Client: The target is a putative quinol monooxygenase from Pontibacter: MLYIIGIIKIQSEAIETLLALFEPLVSATRLEPGCHRYEVHRTTSDPAVFIMMEEFQSEEDFQAHSQSEHFQKFASSIQPLLAEPLQIYITQQIF

The starting binder is a nanobody: EVQLVESGGGVVQPGGSLRLSCVASRILSDGDQMAWYRQTPGNQRDWLATIYPLDNTLYADSVKGRFTVSRDNAKNTVYLQMNSLRPEDTALYYCRDYSNGYWGQGTLVTVSS

Predicted starting complex, target first:
Amino acid sequence: MLYIIGIIKIQSEAIETLLALFEPLVSATRLEPGCHRYEVHRTTSDPAVFIMMEEFQSEEDFQAHSQSEHFQKFASSIQPLLAEPLQIYITQQIF
Amino acid sequence: EVQLVESGGGVVQPGGSLRLSCVASRILSDGDQMAWYRQTPGNQRDWLATIYPLDNTLYADSVKGRFTVSRDNAKNTVYLQMNSLRPEDTALYYCRDYSNGYWGQGTLVTVSS
Repeated sequence: MLYIIGIIKIQSEAIETLLALFEPLVSATRLEPGCHRYEVHRTTSDPAVFIMMEEFQSEEDFQAHSQSEHFQKFASSIQPLLAEPLQIYITQQIF
Repeated sequence: EVQLVESGGGVVQPGGSLRLSCVASRILSDGDQMAWYRQTPGNQRDWLATIYPLDNTLYADSVKGRFTVSRDNAKNTVYLQMNSLRPEDTALYYCRDYSNGYWGQGTLVTVSS
């Protein structure tokens, strides 16, 4: 099981645009057979900061997700809207 | 002090190729995230490519299929292979270390006949 943390820091004027882009991404990703968790969280301290909380069965499943049309379209659409680069961390549970 | 040093820039004809290098002063690992940007005068830095854990890569539409990011952690180096270069690729090219937010000083690429 891969545990993925994604950090999206968006330009303040693009928040509503980002919210609209999340729906097709989340809907399609949750249909991937290797996707066990795919959630979007917004920080309480900064409304322009979003945290992706993801779980994939294997590295191969995450690779398939990263190369999927729905992810690639989302990622390219948000690039001009980002305040900072998209960050992706692969993690393991230690507690 | 963490430093990033880009190199490999130069003058090349349209359709040519260049390989840029970014050497970090710290040890890089498979878990590190590194990116390439470019900047033309009077404009903000444009994101080009990022390499993530497990060598996952993401590219801006403007360079997809022509540029390839890679790394060699044994050399603490990230590369940008640039093929099919166009005059609009002329810019100052930077790498960025996402762990600390640091930028390199940049390497100039000029594409002209």

Where do they meet?

Consultant: The site spans target helices, a loop and a strand. Binder Q33 in CDR1 meets target Q87 and I88 on the strand. In CDR2, Y52, P53 and L54 cover target L86, I88, I90 and E59, while N56 and L58 reach helical S66 and A75. Framework W47 touches target Q79, and Y98 in CDR3 rests on loop residue P85. Numbering is sequential along each chain, without an antibody scheme. All structures and binding effects here are computed, with no experimental test.

Client: What does R96G in the binder's CDR3 do in the first round?

Consultant: It ranks lower than the start. Arginine only grazes target P85, yet glycine leaves the complex without a reliable placement. That faint contact does not explain the loss.

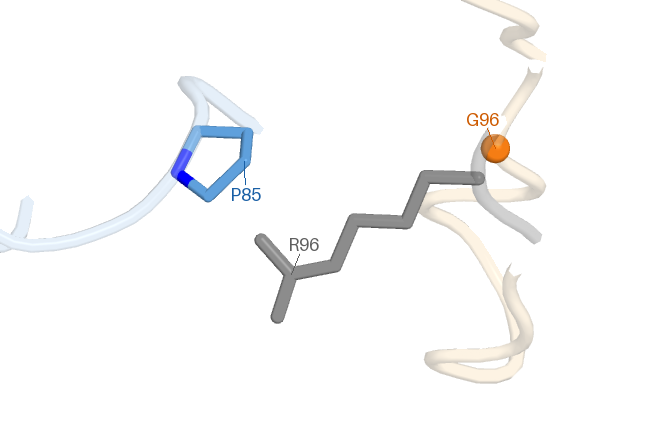
R96G near target P85, with the old side chain gray, the new one orange and target residues blue. In every panel, a dashed line is a polar contact in that particular model; the discussion ignores those that don't recur across predictions.

Client: And N56R, in CDR2?

Consultant: Predicted affinity decreases. Asparagine hydrogen-bonds to target S66, whereas arginine yields no dependable binding arrangement. A long, charged side chain may fit poorly against this helix.

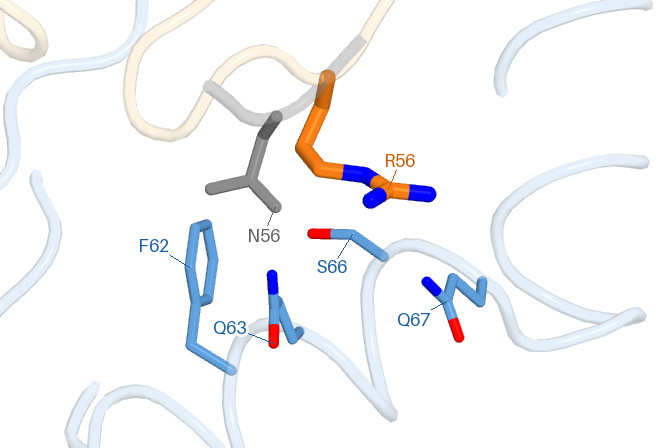
N56R beside target F62, Q63, S66 and Q67.

Client: What about L54N in the same loop?

Consultant: It is expected to be a weaker binder. Leucine lies against target E59 and I90, and with asparagine the docking becomes uncertain, perhaps because too little hydrocarbon remains to cover I90.

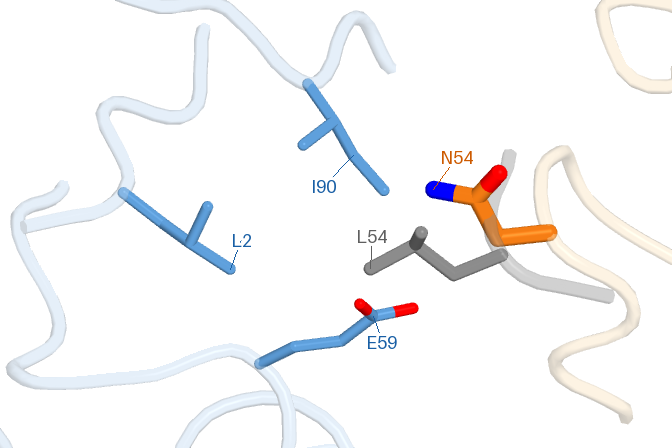
L54N with target L2, E59 and I90.

Client: How does Y98N in CDR3 fare?

Consultant: It ranks far higher and becomes the baseline, the design that further changes build on. Asparagine keeps the contact with target P85 and adds a hydrogen bond from its own backbone to Q87, while binder L58 gains target Q72. Removing the bulky ring may let CDR3 settle closer to the strand.

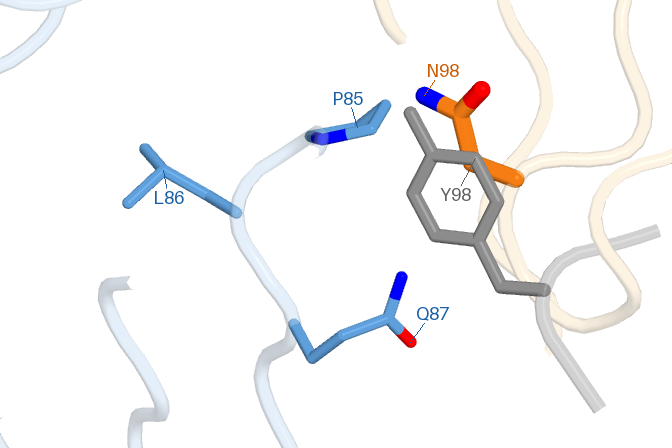
Y98N with target P85, L86 and Q87.

Client: What happens with N56Q?

Consultant: Predicted affinity is lower. In this baseline N56 simply rests against target S66. Glutamine reaches Q63 too, but binder Q33 loses its contact with target Q87, and binder Y52 with L86. The longer amide may nudge the binder out of position.

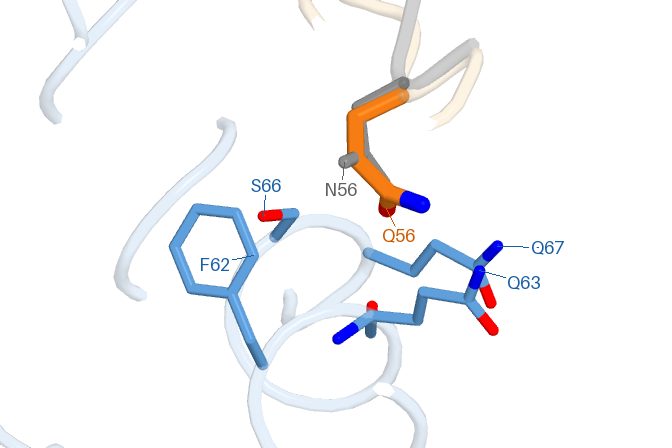
N56Q among target F62, Q63, S66 and Q67.

Client: And N98V?

Consultant: This ranks lower. Valine still touches target P85, but the backbone bond to Q87 disappears, as do the contacts of binder Q33 with Q87 and binder L58 with Q72. Small size alone seems insufficient, and valine's branching may disfavor the backbone shape that asparagine allows.

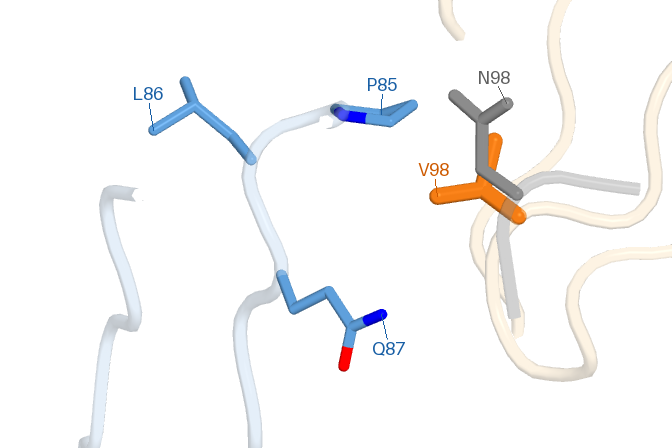
N98V beside target P85, L86 and Q87.

Client: What does N56D do?

Consultant: Predicted affinity decreases sharply. Aspartate stays against target S66 and even hydrogen-bonds to it, while binder Y52 loses target L86. Partly burying a negative charge probably costs more than the bond returns.

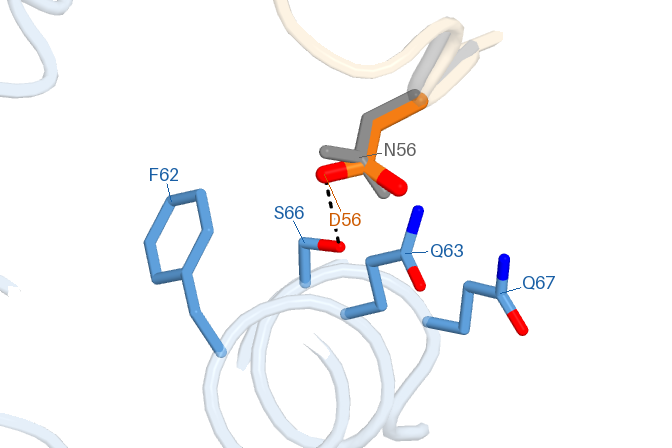
N56D with target F62, Q63, S66 and Q67.

Client: How about S99R in CDR3?

Consultant: It is expected to be a much stronger binder, so it joins Y98N in the baseline. Serine scarcely reaches target Q87. Arginine hydrogen-bonds to Q87 and the backbone of I88, and lies along Y89. Its length and hydrogen-bond donors appear well matched to this strand.

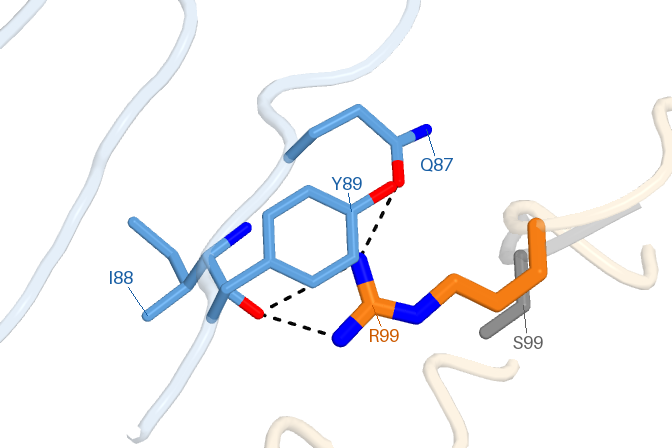
S99R alongside target Q87, I88 and Y89.

Client: And N56F?

Consultant: Predicted affinity increases, and this change is kept too. Where asparagine touches only target S66, phenylalanine also meets F62, F71 and I88. The ring seems to fill a hydrophobic recess between the helices and the strand, which would explain why polar and charged replacements fare poorly.

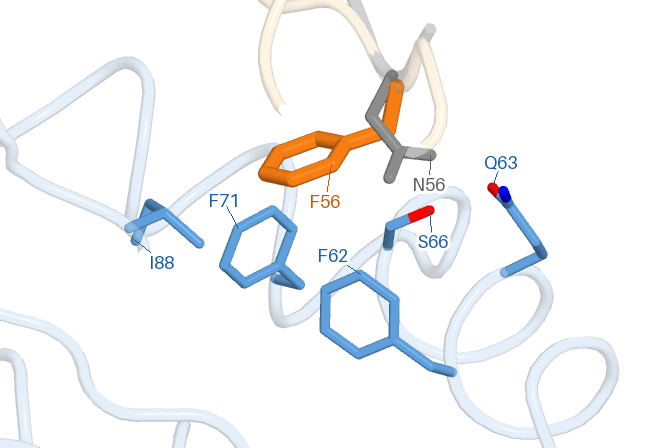
N56F among target F62, Q63, S66, F71 and I88.

Client: What comes of R99I?

Consultant: It ranks far lower. Isoleucine touches target Q87 and Y89 but cannot make arginine's side-chain hydrogen bonds. Binder Q33 gains contact with target I88, yet hydrogen bonds vanish between binder Q33 and target L86, T57 and Q72, and N98 and Q87. Arginine may therefore steady the wider interface.

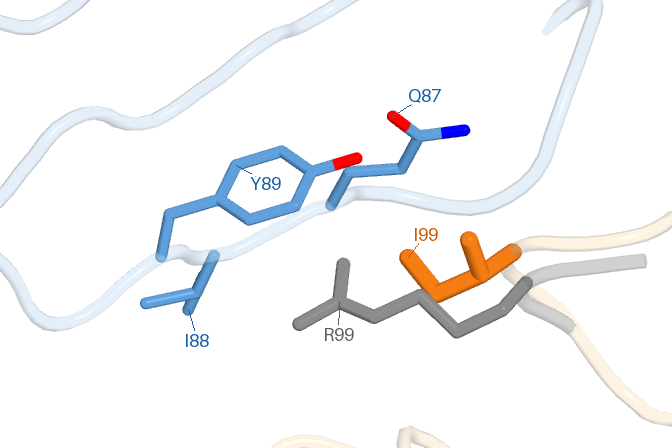
R99I with target Q87, I88 and Y89.

Client: What about L54I?

Consultant: Predicted affinity is lower. Both isomers contact target E59, F62 and I90 and bond through their backbone to Q63. Elsewhere, binder L58 gains target F71, while binder T57 loses its backbone bond to Q72. The different branching may shift CDR2.

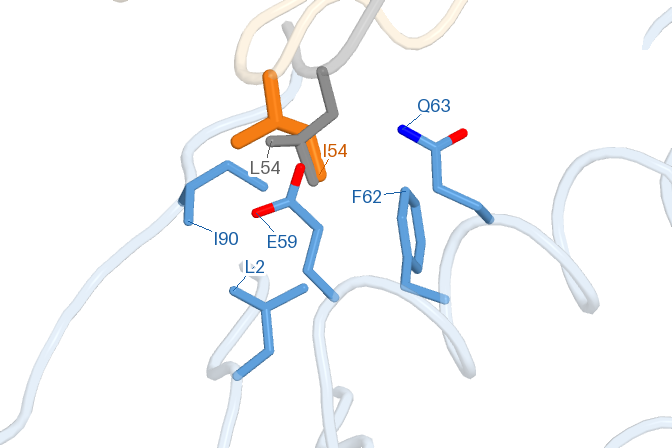
L54I near target E59, F62, Q63 and I90.

Client: And Q33I, in CDR1?

Consultant: It ranks about the same, so the baseline stays. Isoleucine keeps the contact with target Q87 but gives up glutamine's hydrogen bonds to the L86 and I88 backbone. A new bond from binder Y52 to target Q79 may compensate.

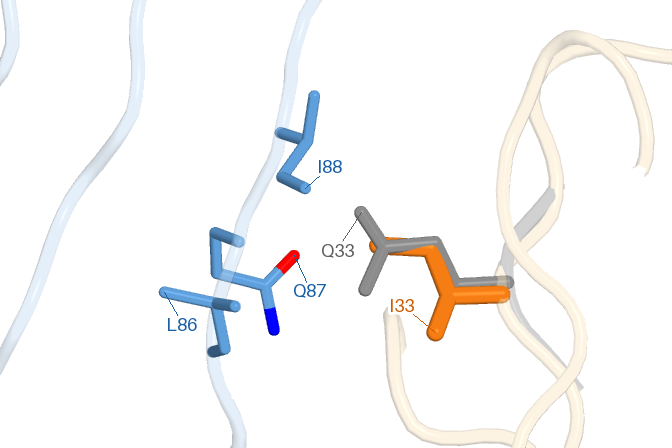
Q33I beside target L86, Q87 and I88.

Client: How does L54R compare?

Consultant: Predicted affinity is essentially unchanged, and leucine stays. Arginine loses target F62, keeps E59, I90 and the backbone bond to Q63, and adds a salt bridge with E59. Its hydrocarbon stem plausibly stands in for leucine, as short asparagine cannot.

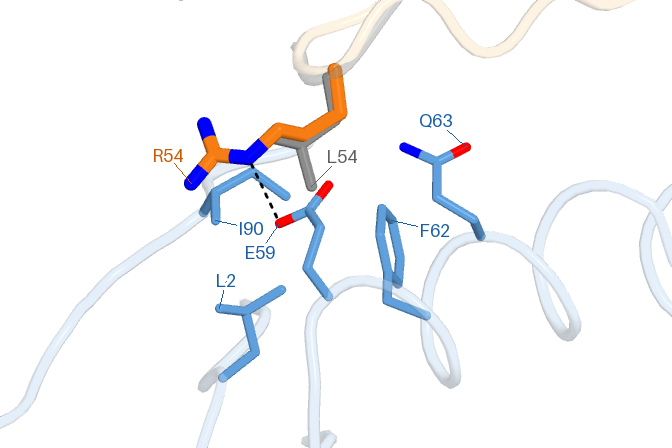
L54R with target E59, F62, Q63 and I90.

Client: What does the round with F56D show?

Consultant: The design is expected to be a weaker binder. Aspartate hydrogen-bonds to target S66 but abandons F62, F71 and I88. Binder T57 also loses its bond to target Q72, though binder L58 gains Q79. Again, a polar bond seems a poor substitute for filling the recess.

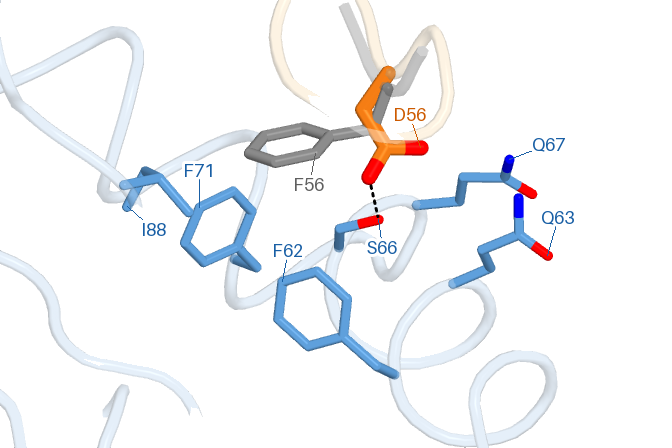
F56D among target F62, S66, F71 and I88.

Client: And Y52R, in CDR2?

Consultant: Predicted affinity is far lower. Tyrosine rests on target I88, whereas arginine bonds to S66 instead. Binder L54 loses target F62 and its bond to Q63, and binder F56 trades F71 for Q63. This suggests that the tyrosine positions its neighbors.

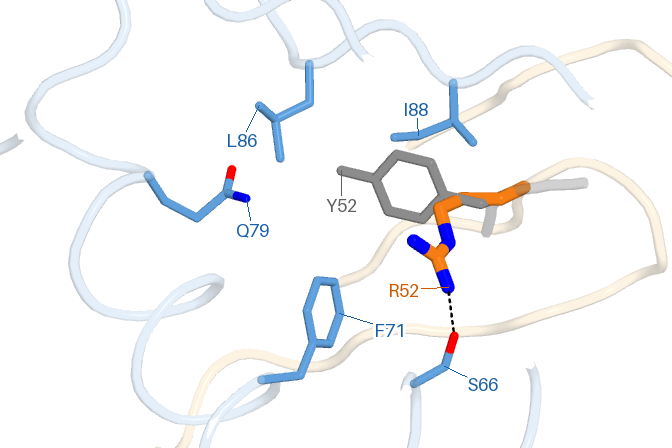
Y52R with target S66, F71, Q79, L86 and I88.

Client: What about L58F, further along that loop?

Consultant: It ranks lower. Phenylalanine keeps leucine's contact with target A75 and adds Q72, but binder F56 loses target F71 and binder T57 loses its bond to Q72. The larger ring may prop the loop away from the helix.

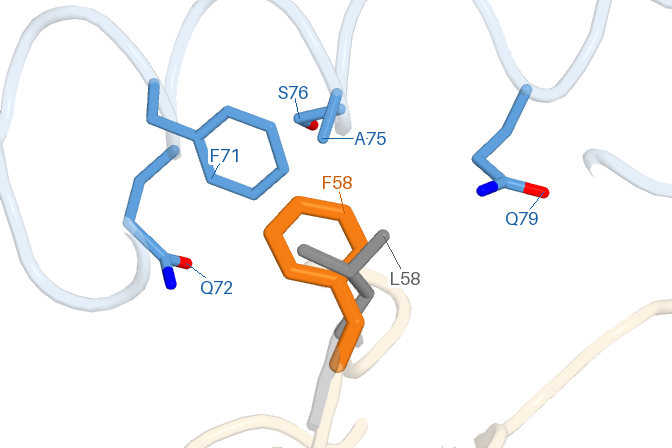
L58F beside target F71, Q72, A75, S76 and Q79.

Client: How does its neighbor Y59M fare?

Consultant: Predicted affinity holds about level, and the change is not kept. Tyrosine bonds to target S76 through its backbone, while methionine only brushes that residue. Neither the ring nor that bond appears critical.

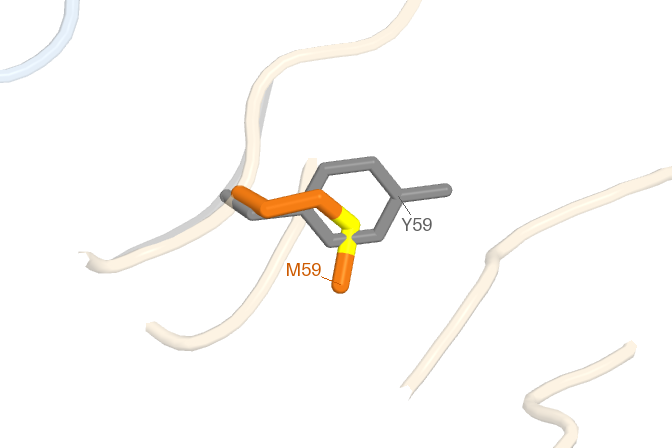
Y59M, with no target residue close enough to be drawn.

Client: And Y52T?

Consultant: It is expected to be a much weaker binder. Threonine still touches target I88, but binder Q33 loses Q87, and binder L54 loses F62 and its bond to Q63. New contacts from binder F56 to target Q63 and L58 to F71 do not make up the difference. As with arginine, the missing ring seems to unsettle CDR2.

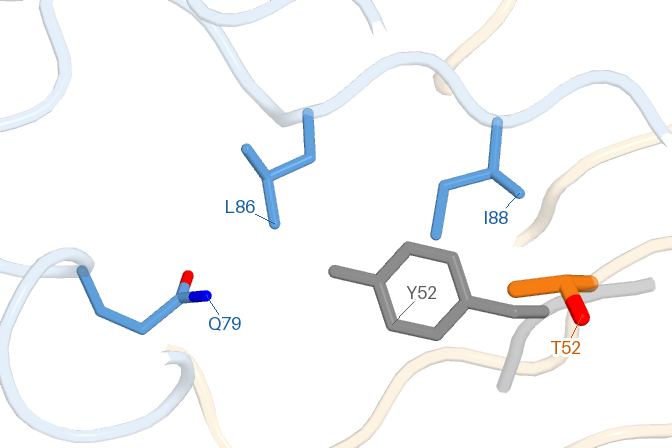
Y52T near target Q79, L86 and I88.

Client: Which design comes out best overall?

Consultant: The one carrying N56F, Y98N and S99R, which ranks far higher than the start and has a confidently predicted interface. Its sequence is: EVQLVESGGGVVQPGGSLRLSCVASRILSDGDQMAWYRQTPGNQRDWLATIYPLDFTLYADSVKGRFTVSRDNAKNTVYLQMNSLRPEDTALYYCRDNRNGYWGQGTLVTVSS

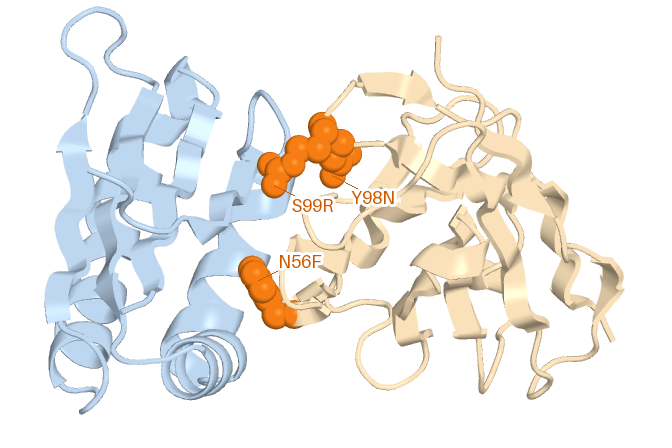
The final complex, with the target pale blue, the binder pale orange and the side chains that differ from the start as orange spheres.

Client: So what does this target want from a binder?

Consultant: The predictions favor a largely hydrophobic CDR2 paired with a hydrogen-bonding CDR3. In CDR2, that means phenylalanine at 56 against target F62, F71 and I88, tyrosine at 52 over I88, and leucine at 58 on A75. Position 54 takes leucine or arginine against target E59 and I90. In CDR3, they favor asparagine at 98, with its backbone bond to target Q87, and arginine at 99 along Q87 to Y89, with R96 retained. Binder positions 33 and 59 each tolerate the replacement tried.

They disfavor charged or longer polar residues at 56, loss of the ring at 52, asparagine at 54, a bulky ring at 58 or 98, and the beta-branched residues tried at 54, 98 and 99. A new local contact is no guarantee of higher predicted affinity, especially when neighboring residues lose theirs.